The target is the bacterial endoribonuclease YbeY.

Target sequence: MPKVQIRNLQRKMVDTEFLGKVASMVLNDNLASRKKKEISIALVDIKRMARLNEKFRRVKEPTDVLAFPLGGEFISTENLLGEVVVSVDKAEEQARERGHSLESELALLTVHGVLHLLGYTDEDEDKRKIMQDKEEKILHFFRIELSSERREINEREKE

Starting nanobody, numbered sequentially along the chain: QVQLVESGGGLVQPGGSLRLSCAASGFSLDYHNSYWVRQAPGKGPEWLSHMSAITFWTKYTDSVKGRFTISRDNAKNTLYLQMNSLKPDDTAVYYCVARSGMSGGKEYWGQGTQVTVSS

This is the structural model for those sequences.
């Protein structure tokens, strides 16, 4: 079974056990073999997100989720697929804009980050649709439905 | 001056516990990969535990998993190793190591602290 480590590194209360189940479902649905692989997820505030983005990506602005797919340069990381960082502050902001709960937004961002660790991208419309379909499948399993209107509005703001 | 200083070693009976501390000065442990390494007499170094610079993901070698816990207090700029259920085979010099996040950053080593587990 894949291992998921989740750490809440910010003050807002978050159900990390639930998010761990979400991440595990993504891994179980998408791994061709159930190797002894691990992922790590950290829930952070906007300040830590901005520092991580600057330090490791050389981008000064915070974002909602970062995925660090890992090539294991050190023996202790040989089974680590990668690391995901989620900004709870950004998730809360986006949940309000999209009209669903913080927990639903955190689940979406978790799925998104883990899919990136698995090699999925959203760089073009076809790839984005594949990712979105997988996100919806996982979220539906947890009884989470996302508003199509809210996602469309968010995409326009990024343009 | 950049420095890592271990403390908390000593003599302990089998089954006992110790907590090692590693105080960093001259740099912040935040955003560094943190490690505990031990070297027993006549043996090569054994990398016991790792805490990730990014997510604080932790990993332990099988010989200490479930008995040892790595942790860090950023306010005190100190790394810890809680060691429980100690065995004579845990006798070694214990080193803390900090390595800057990505791209082959600087690696700092402490001087080590002796842990002896004996009746």

All structures and binding effects described here are computed predictions, not measurements.

The first mutant, p.Asp30Leu + p.Tyr31Ile, is predicted to weaken binding. In the starting design, Asp30 of CDR1 forms a salt bridge with target Arg48, while Tyr31 hydrogen-bonds to that arginine and lies against the helix bearing Arg48, Arg51 and Leu52. Aliphatic side chains can supply neither polar interaction, which may explain why the mutant cannot be placed reliably.

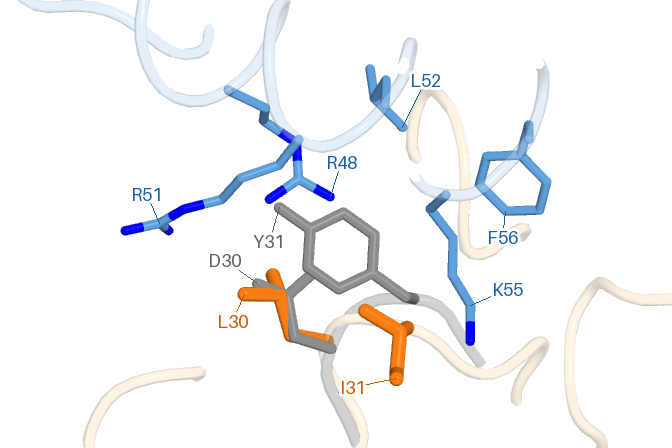
Substitutions p.Asp30Leu + p.Tyr31Ile are overlaid on the earlier pose near target Arg48, Arg51 and Leu52, with old side chains gray, new ones orange and target residues blue. Only one of the repeated predictions is pictured each time, with dashes for its possible hydrogen bonds; the description keeps to bonds found in a majority of the models.

With p.Asp30Ser + p.Tyr31Phe, computed binding also goes down. The binding mode is again uncertain. Keeping the ring does not make up for removing the charge and tyrosine hydroxyl, both plausible partners for target Arg48, although their contributions cannot be separated.

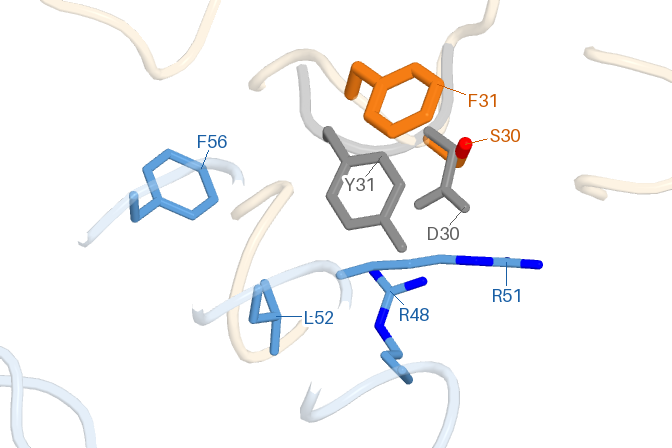
Substitutions p.Asp30Ser + p.Tyr31Phe are overlaid on the earlier pose near target Arg48, Arg51 and Leu52.

The mutant p.Ile54Val + p.Met102Gly gives a predicted gain and becomes the current lead. In CDR2, Ile54 rested against target Phe56, Phe68 and Glu83; the smaller valine keeps both phenylalanines and meets Leu52. In CDR3, Gly102 gives up methionine's contact with target Phe56. The nanobody shifts, and its Asp30 trades target Arg48 for Lys55. Less bulk may permit a better fit, but neither substitution can be credited alone.

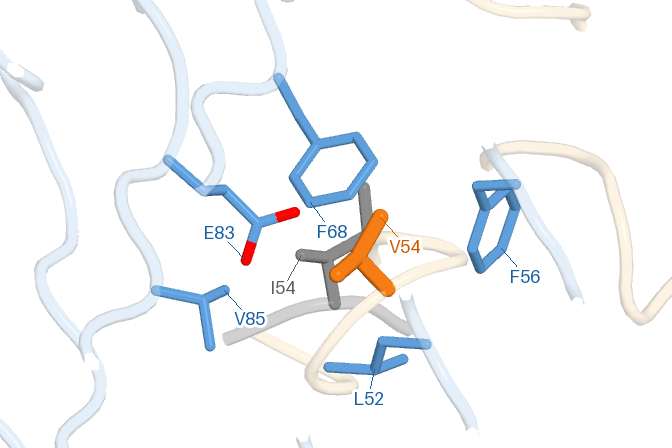
Substitution p.Ile54Val is shown among target Leu52, Phe56 and Phe68.

A large predicted loss follows p.Thr55Gln + p.Glu107His. In the current lead, Thr55 of CDR2 hydrogen-bonds to target Arg7 and Glu83 and sits against Ala42, while Glu107 of CDR3 contacts target Phe74. The mutant has no dependable placement. Glutamine may be too long for this position against the target's sheet, though the histidine could also be responsible.

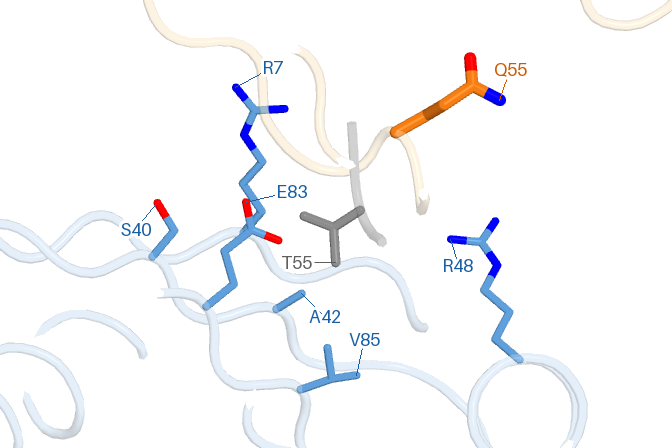
Substitution p.Thr55Gln is shown near target Arg7, Ala42 and Glu83.

On its own, p.Asp30Glu is predicted to weaken binding greatly. Binder Asp30 holds target Lys55 through a salt bridge and a backbone hydrogen bond, and with glutamate the complex becomes uncertain. Since the charge is unchanged, side-chain length probably matters in this particular pose.

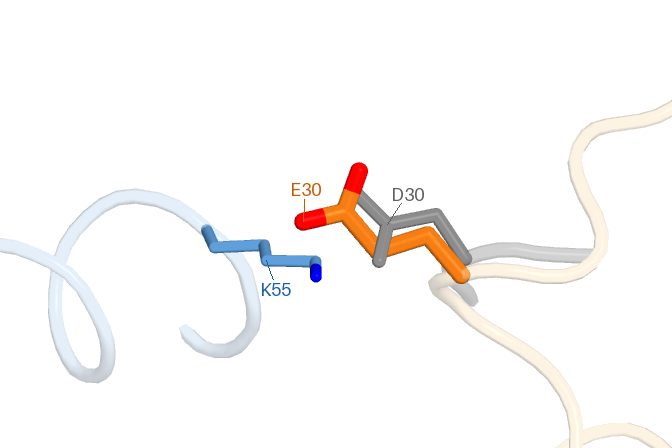
Substitution p.Asp30Glu is overlaid on the earlier pose beside target Lys55.

For p.Asp30Glu + p.Ser52Tyr + p.Thr55Ser, predicted binding is about unchanged, and the current lead stays. The nanobody shifts, leaving Glu30 without a lasting partner. In CDR2, Ser52 had only a hydrogen bond to target Glu83, whereas tyrosine spreads over Ser40, Leu70, Gly82 and Glu83. Binder Ser55 still bonds to target Arg7 and Glu83. The two CDR2 substitutions together apparently offset the glutamate.

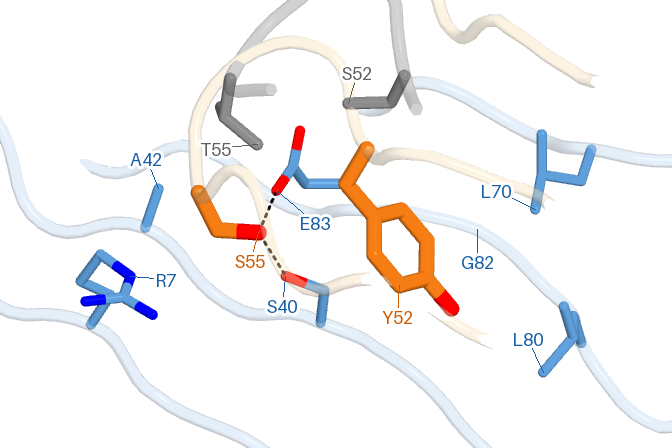
Substitutions p.Ser52Tyr + p.Thr55Ser are shown near target Arg7, Ser40, Leu70 and Glu83.

The pair p.Asn33Ser + p.Tyr35His is predicted to strengthen binding and is carried forward. Both lie in CDR1. Position 33 only grazes target Leu70 before and after, while position 35 exchanges target Thr77 for Phe74. Framework residues Val97 and Trp109 also reach target Phe74, and Pro45 meets target Ile75. The smaller side chains may let this hydrophobic target loop settle against the nanobody.

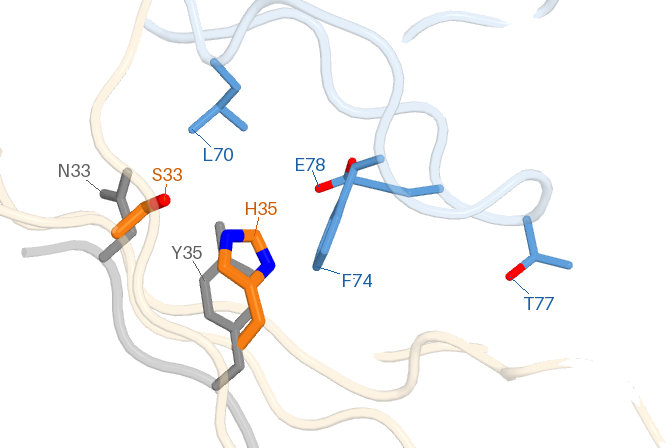
Substitutions p.Asn33Ser + p.Tyr35His are shown near target Leu70, Phe74 and Thr77.

Computed binding goes up with p.Ser52Tyr + p.Ala53Phe + p.Gly104Pro, which becomes the current lead. Binder Tyr52 hydrogen-bonds to target Glu38 and covers Ser40, Leu70, Leu80, Gly82 and Glu83. Where alanine made little contact, binder Phe53 lies against target Phe68 and Leu70, and its backbone bonds to Glu83. In CDR3, Pro104 meets target Pro69, where glycine had no regular partner.

The pose shifts, so that binder His50 also bonds to target Glu38 and Asp30 loses its backbone bond to target Lys55. Burial of hydrophobic surface by the two rings is a likely contributor to the combined effect.

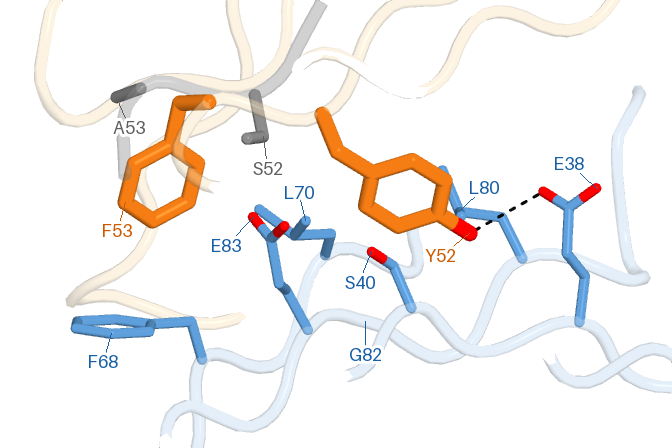
Substitutions p.Ser52Tyr + p.Ala53Phe are shown among target Glu38, Phe68, Leu70 and Glu83.

Predicted binding is weaker with p.Lys59Leu. Lys59 of CDR2 forms a salt bridge with target Glu38 but also lies near the like charge of target Lys3. Leucine removes both electrostatic interactions and still touches Glu38. Nearby, binder Trp57 loses its hydrogen bond to target Gln5 and its contact with Ser40, a disturbance that may account for the loss.

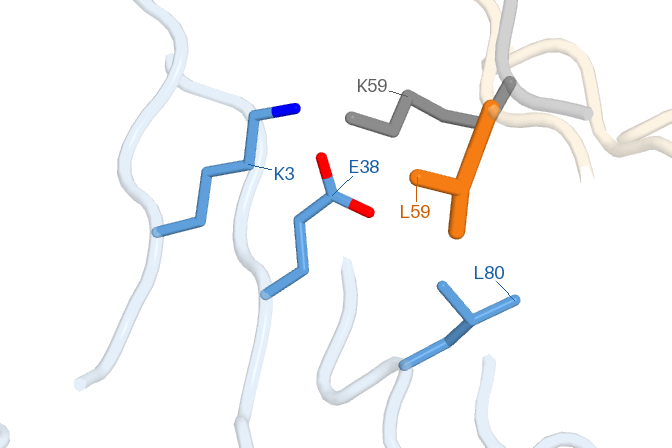
Substitution p.Lys59Leu is shown near target Lys3, Glu38 and Leu80.

The mutant p.Tyr31Val + p.Tyr52Phe + p.Gly102Tyr is far inferior by the score. Binder Val31 keeps target Lys55 but exchanges Leu52 for Phe56, and binder Tyr102 adds only glancing contacts. Without a hydroxyl, binder Phe52 loses the bond to target Glu38 and the contact with Leu80; the bond from binder His50 to Glu38 also disappears. Loss of this polar anchor is a plausible cause, though it is not isolated.

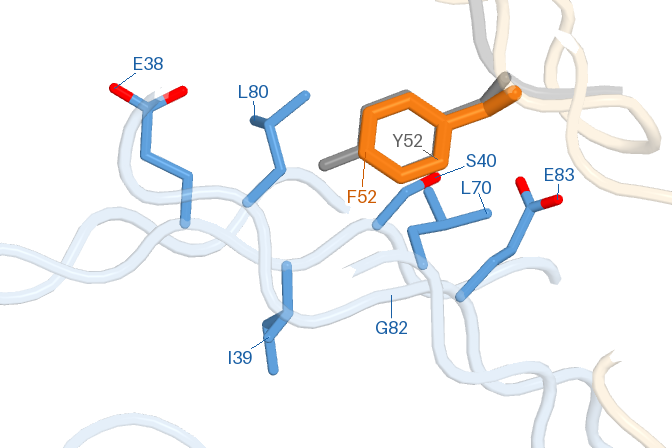
Substitution p.Tyr52Phe is shown near target Glu38, Ser40, Leu70 and Leu80.

The single substitution p.Phe53Val brings a large predicted loss. Valine retains the contact with target Phe68 and the backbone bond to Glu83, but no longer reaches Leu70. Binder Ser33 loses that leucine too, and binder His50 and Tyr52 both lose their bonds to target Glu38. The ring thus seems to bridge two hydrophobic residues and help position its neighbours.

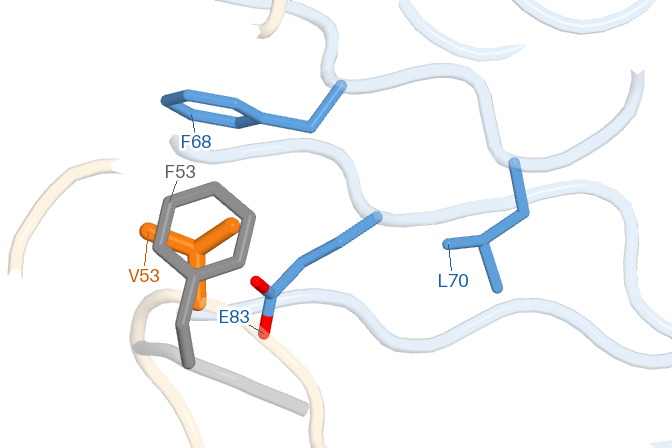
Substitution p.Phe53Val is shown beside target Phe68, Leu70 and Glu83.

With p.Gly102Arg, computed binding is essentially level, and glycine is retained. Arginine turns a slight contact with target Phe56 into a fuller one, but brings its positive charge close to target Arg58. The added contact and the repulsion may cancel.

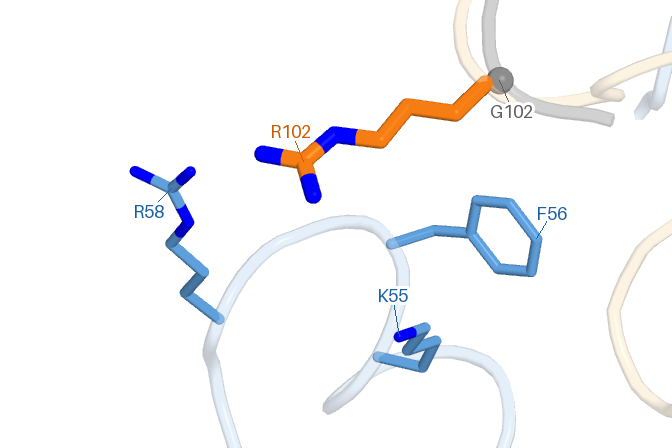
Substitution p.Gly102Arg is shown near target Lys55, Phe56 and Arg58.

Reverting two positions with p.Ser33Asn + p.Tyr52Ser is predicted to weaken binding sharply. Binder Ser52 offers just a hydrogen bond to target Glu83 in place of tyrosine's broad footprint, and Asn33 only brushes target Leu70. The nanobody shifts, and its Phe53 loses both target Leu70 and the backbone bond to Glu83. This suggests that the two CDR2 rings work together, although Asn33 may share responsibility.

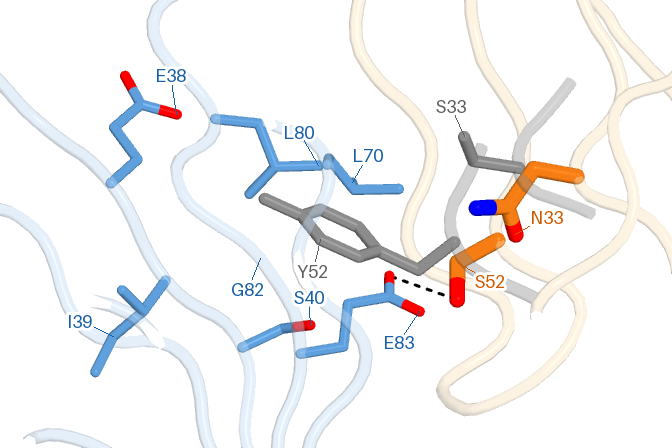
Substitutions p.Ser33Asn + p.Tyr52Ser are shown near target Glu38, Leu70 and Glu83.

For p.Trp57Pro, predicted binding is much weaker. Trp57 of CDR2 lies across target Lys3, Gln5, Glu38 and Ser40 and hydrogen-bonds to Gln5. Proline can neither cover this stretch of sheet nor donate a hydrogen bond, and it restricts the backbone. Any of these could explain why no reliable complex emerges.

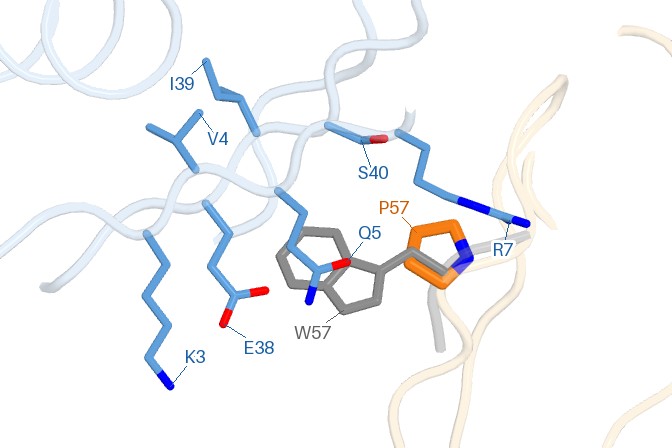
Substitution p.Trp57Pro is shown near target Lys3, Gln5, Glu38 and Ser40.

The combination p.Tyr52Phe + p.Phe53Met gives a predicted loss. Binder Met53 contacts target Phe56 and Phe68 but misses Leu70, as valine did. Binder Phe52 again lacks the bond to target Glu38, and that of His50 is lost with it. Hydrophobic character alone appears insufficient at this pair of positions.

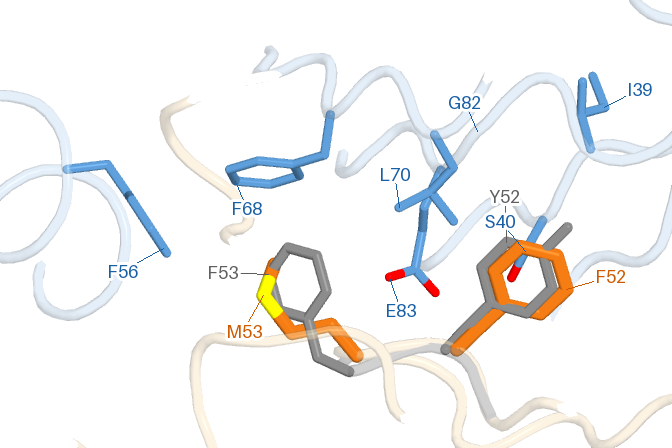
Substitutions p.Tyr52Phe + p.Phe53Met are shown near target Phe56, Phe68 and Leu70.

The mutant p.Lys59Pro is superior by the score and becomes the current lead. Like leucine, proline touches target Glu38 while giving up both the salt bridge and the repulsion from target Lys3, so charge cannot explain their opposite outcomes. Here, however, binder Trp57 keeps its contacts. Proline may steady the backbone in a shape that suits the tryptophan.

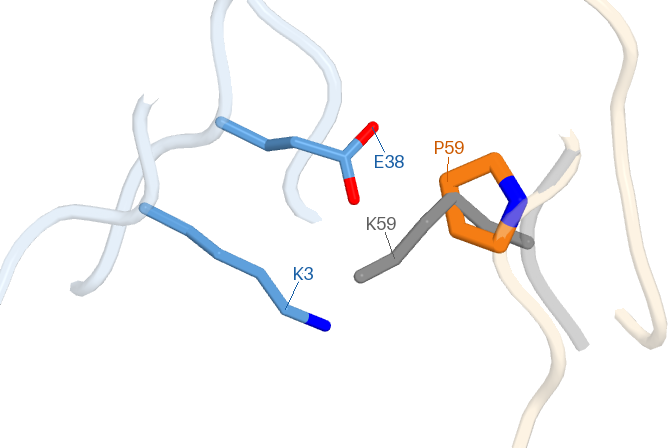
Substitution p.Lys59Pro is shown near target Lys3 and Glu38.

Computed binding goes down steeply with p.Asp30Glu + p.His35Tyr + p.Pro59Lys. Binder Glu30 gains a salt bridge with target Arg51, Tyr35 reaches target Phe74 and Thr77, and Lys59 restores its salt bridge with target Glu38. Meanwhile, binder His50 loses its bond to Glu38, and Tyr52 no longer rests against target Glu38 or Leu80. The new contacts seem a poor exchange for the disturbed CDR2 arrangement.

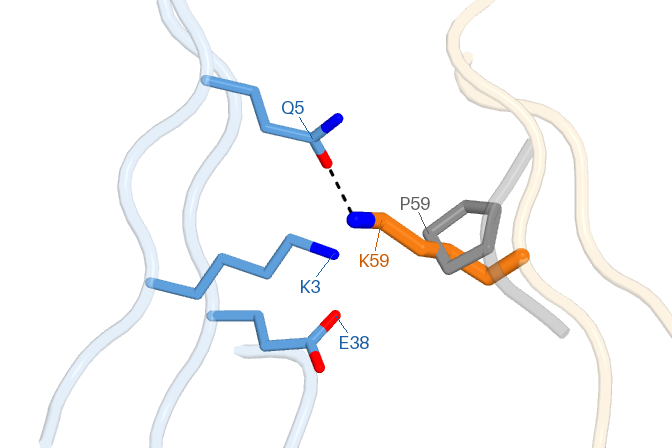
Substitution p.Pro59Lys is shown near target Lys3, Gln5 and Glu38.

The mutant p.Thr55Ile + p.Arg99Lys + p.Gly101Asp is predicted to weaken binding severely. Its position on the target is unresolved. Isoleucine lacks the hydroxyl with which binder Thr55 can bond to target Ser40 and Glu83. In CDR3, Arg99 had bonded to the backbone of target Leu70 and paired with Glu78, a dual role that lysine may not fill. Binder Asp101 adds charge where glycine lay near target Phe56, Phe68 and Leu70. Each substitution could contribute.

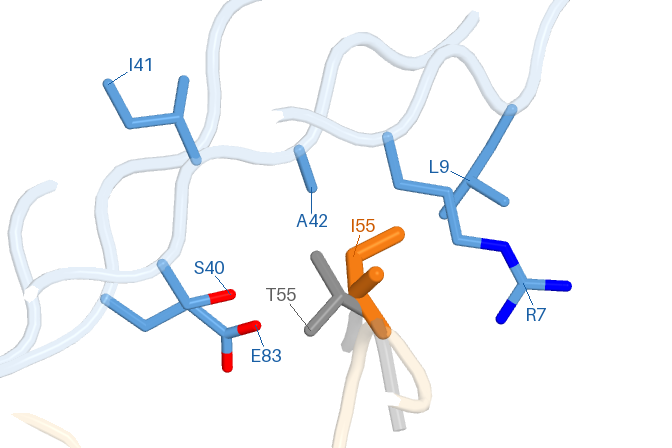
Substitution p.Thr55Ile is overlaid on the earlier pose near target Arg7, Ser40, Ala42 and Glu83.

The best design overall carries p.Asn33Ser + p.Tyr35His + p.Ser52Tyr + p.Ala53Phe + p.Ile54Val + p.Lys59Pro + p.Met102Gly + p.Gly104Pro. Its predicted binding is far stronger than that of the starting nanobody, and its interface is modelled with confidence.

Final sequence: QVQLVESGGGLVQPGGSLRLSCAASGFSLDYHSSHWVRQAPGKGPEWLSHMYFVTFWTPYTDSVKGRFTISRDNAKNTLYLQMNSLKPDDTAVYYCVARSGGSPGKEYWGQGTQVTVSS

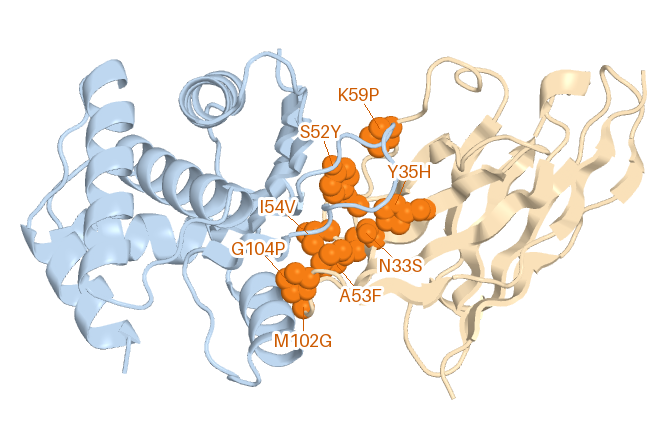
The final complex is shown with the target pale blue, the binder pale orange and side chains that differ from the start as orange spheres.

The predictions favor a binder whose CDR2 covers the target's sheet and the hydrophobic patch beside it. Binder position 52 does best with tyrosine, supplying a ring for target Leu70 and Leu80 and a hydroxyl for Glu38, alongside His50. Position 53 favors phenylalanine spanning target Phe68 and Leu70. A compact valine at 54, a small hydroxyl-bearing residue at 55 near target Ser40 and Glu83, tryptophan at 57 over target Gln5, and proline at 59 complete this surface.

Around it, the favored design keeps Tyr31 against the target's helix, the smaller serine and histidine at 33 and 35, Arg99 paired with target Glu78, Pro104 against target Pro69, and framework contacts with target Ile75. Support for these choices comes from contacts and combined substitutions, so it is less direct. Binder position 102 accepts either glycine or arginine.

The predictions argue against removing the ring at binder position 53 or 57 and against leucine at 59. With less certainty, they disfavor dropping the hydroxyl at 52, enlarging 55 and lengthening Asp30. Extra contacts or salt bridges are not expected to help when they come at the expense of the CDR2 arrangement around target Glu38, Leu70 and Glu83.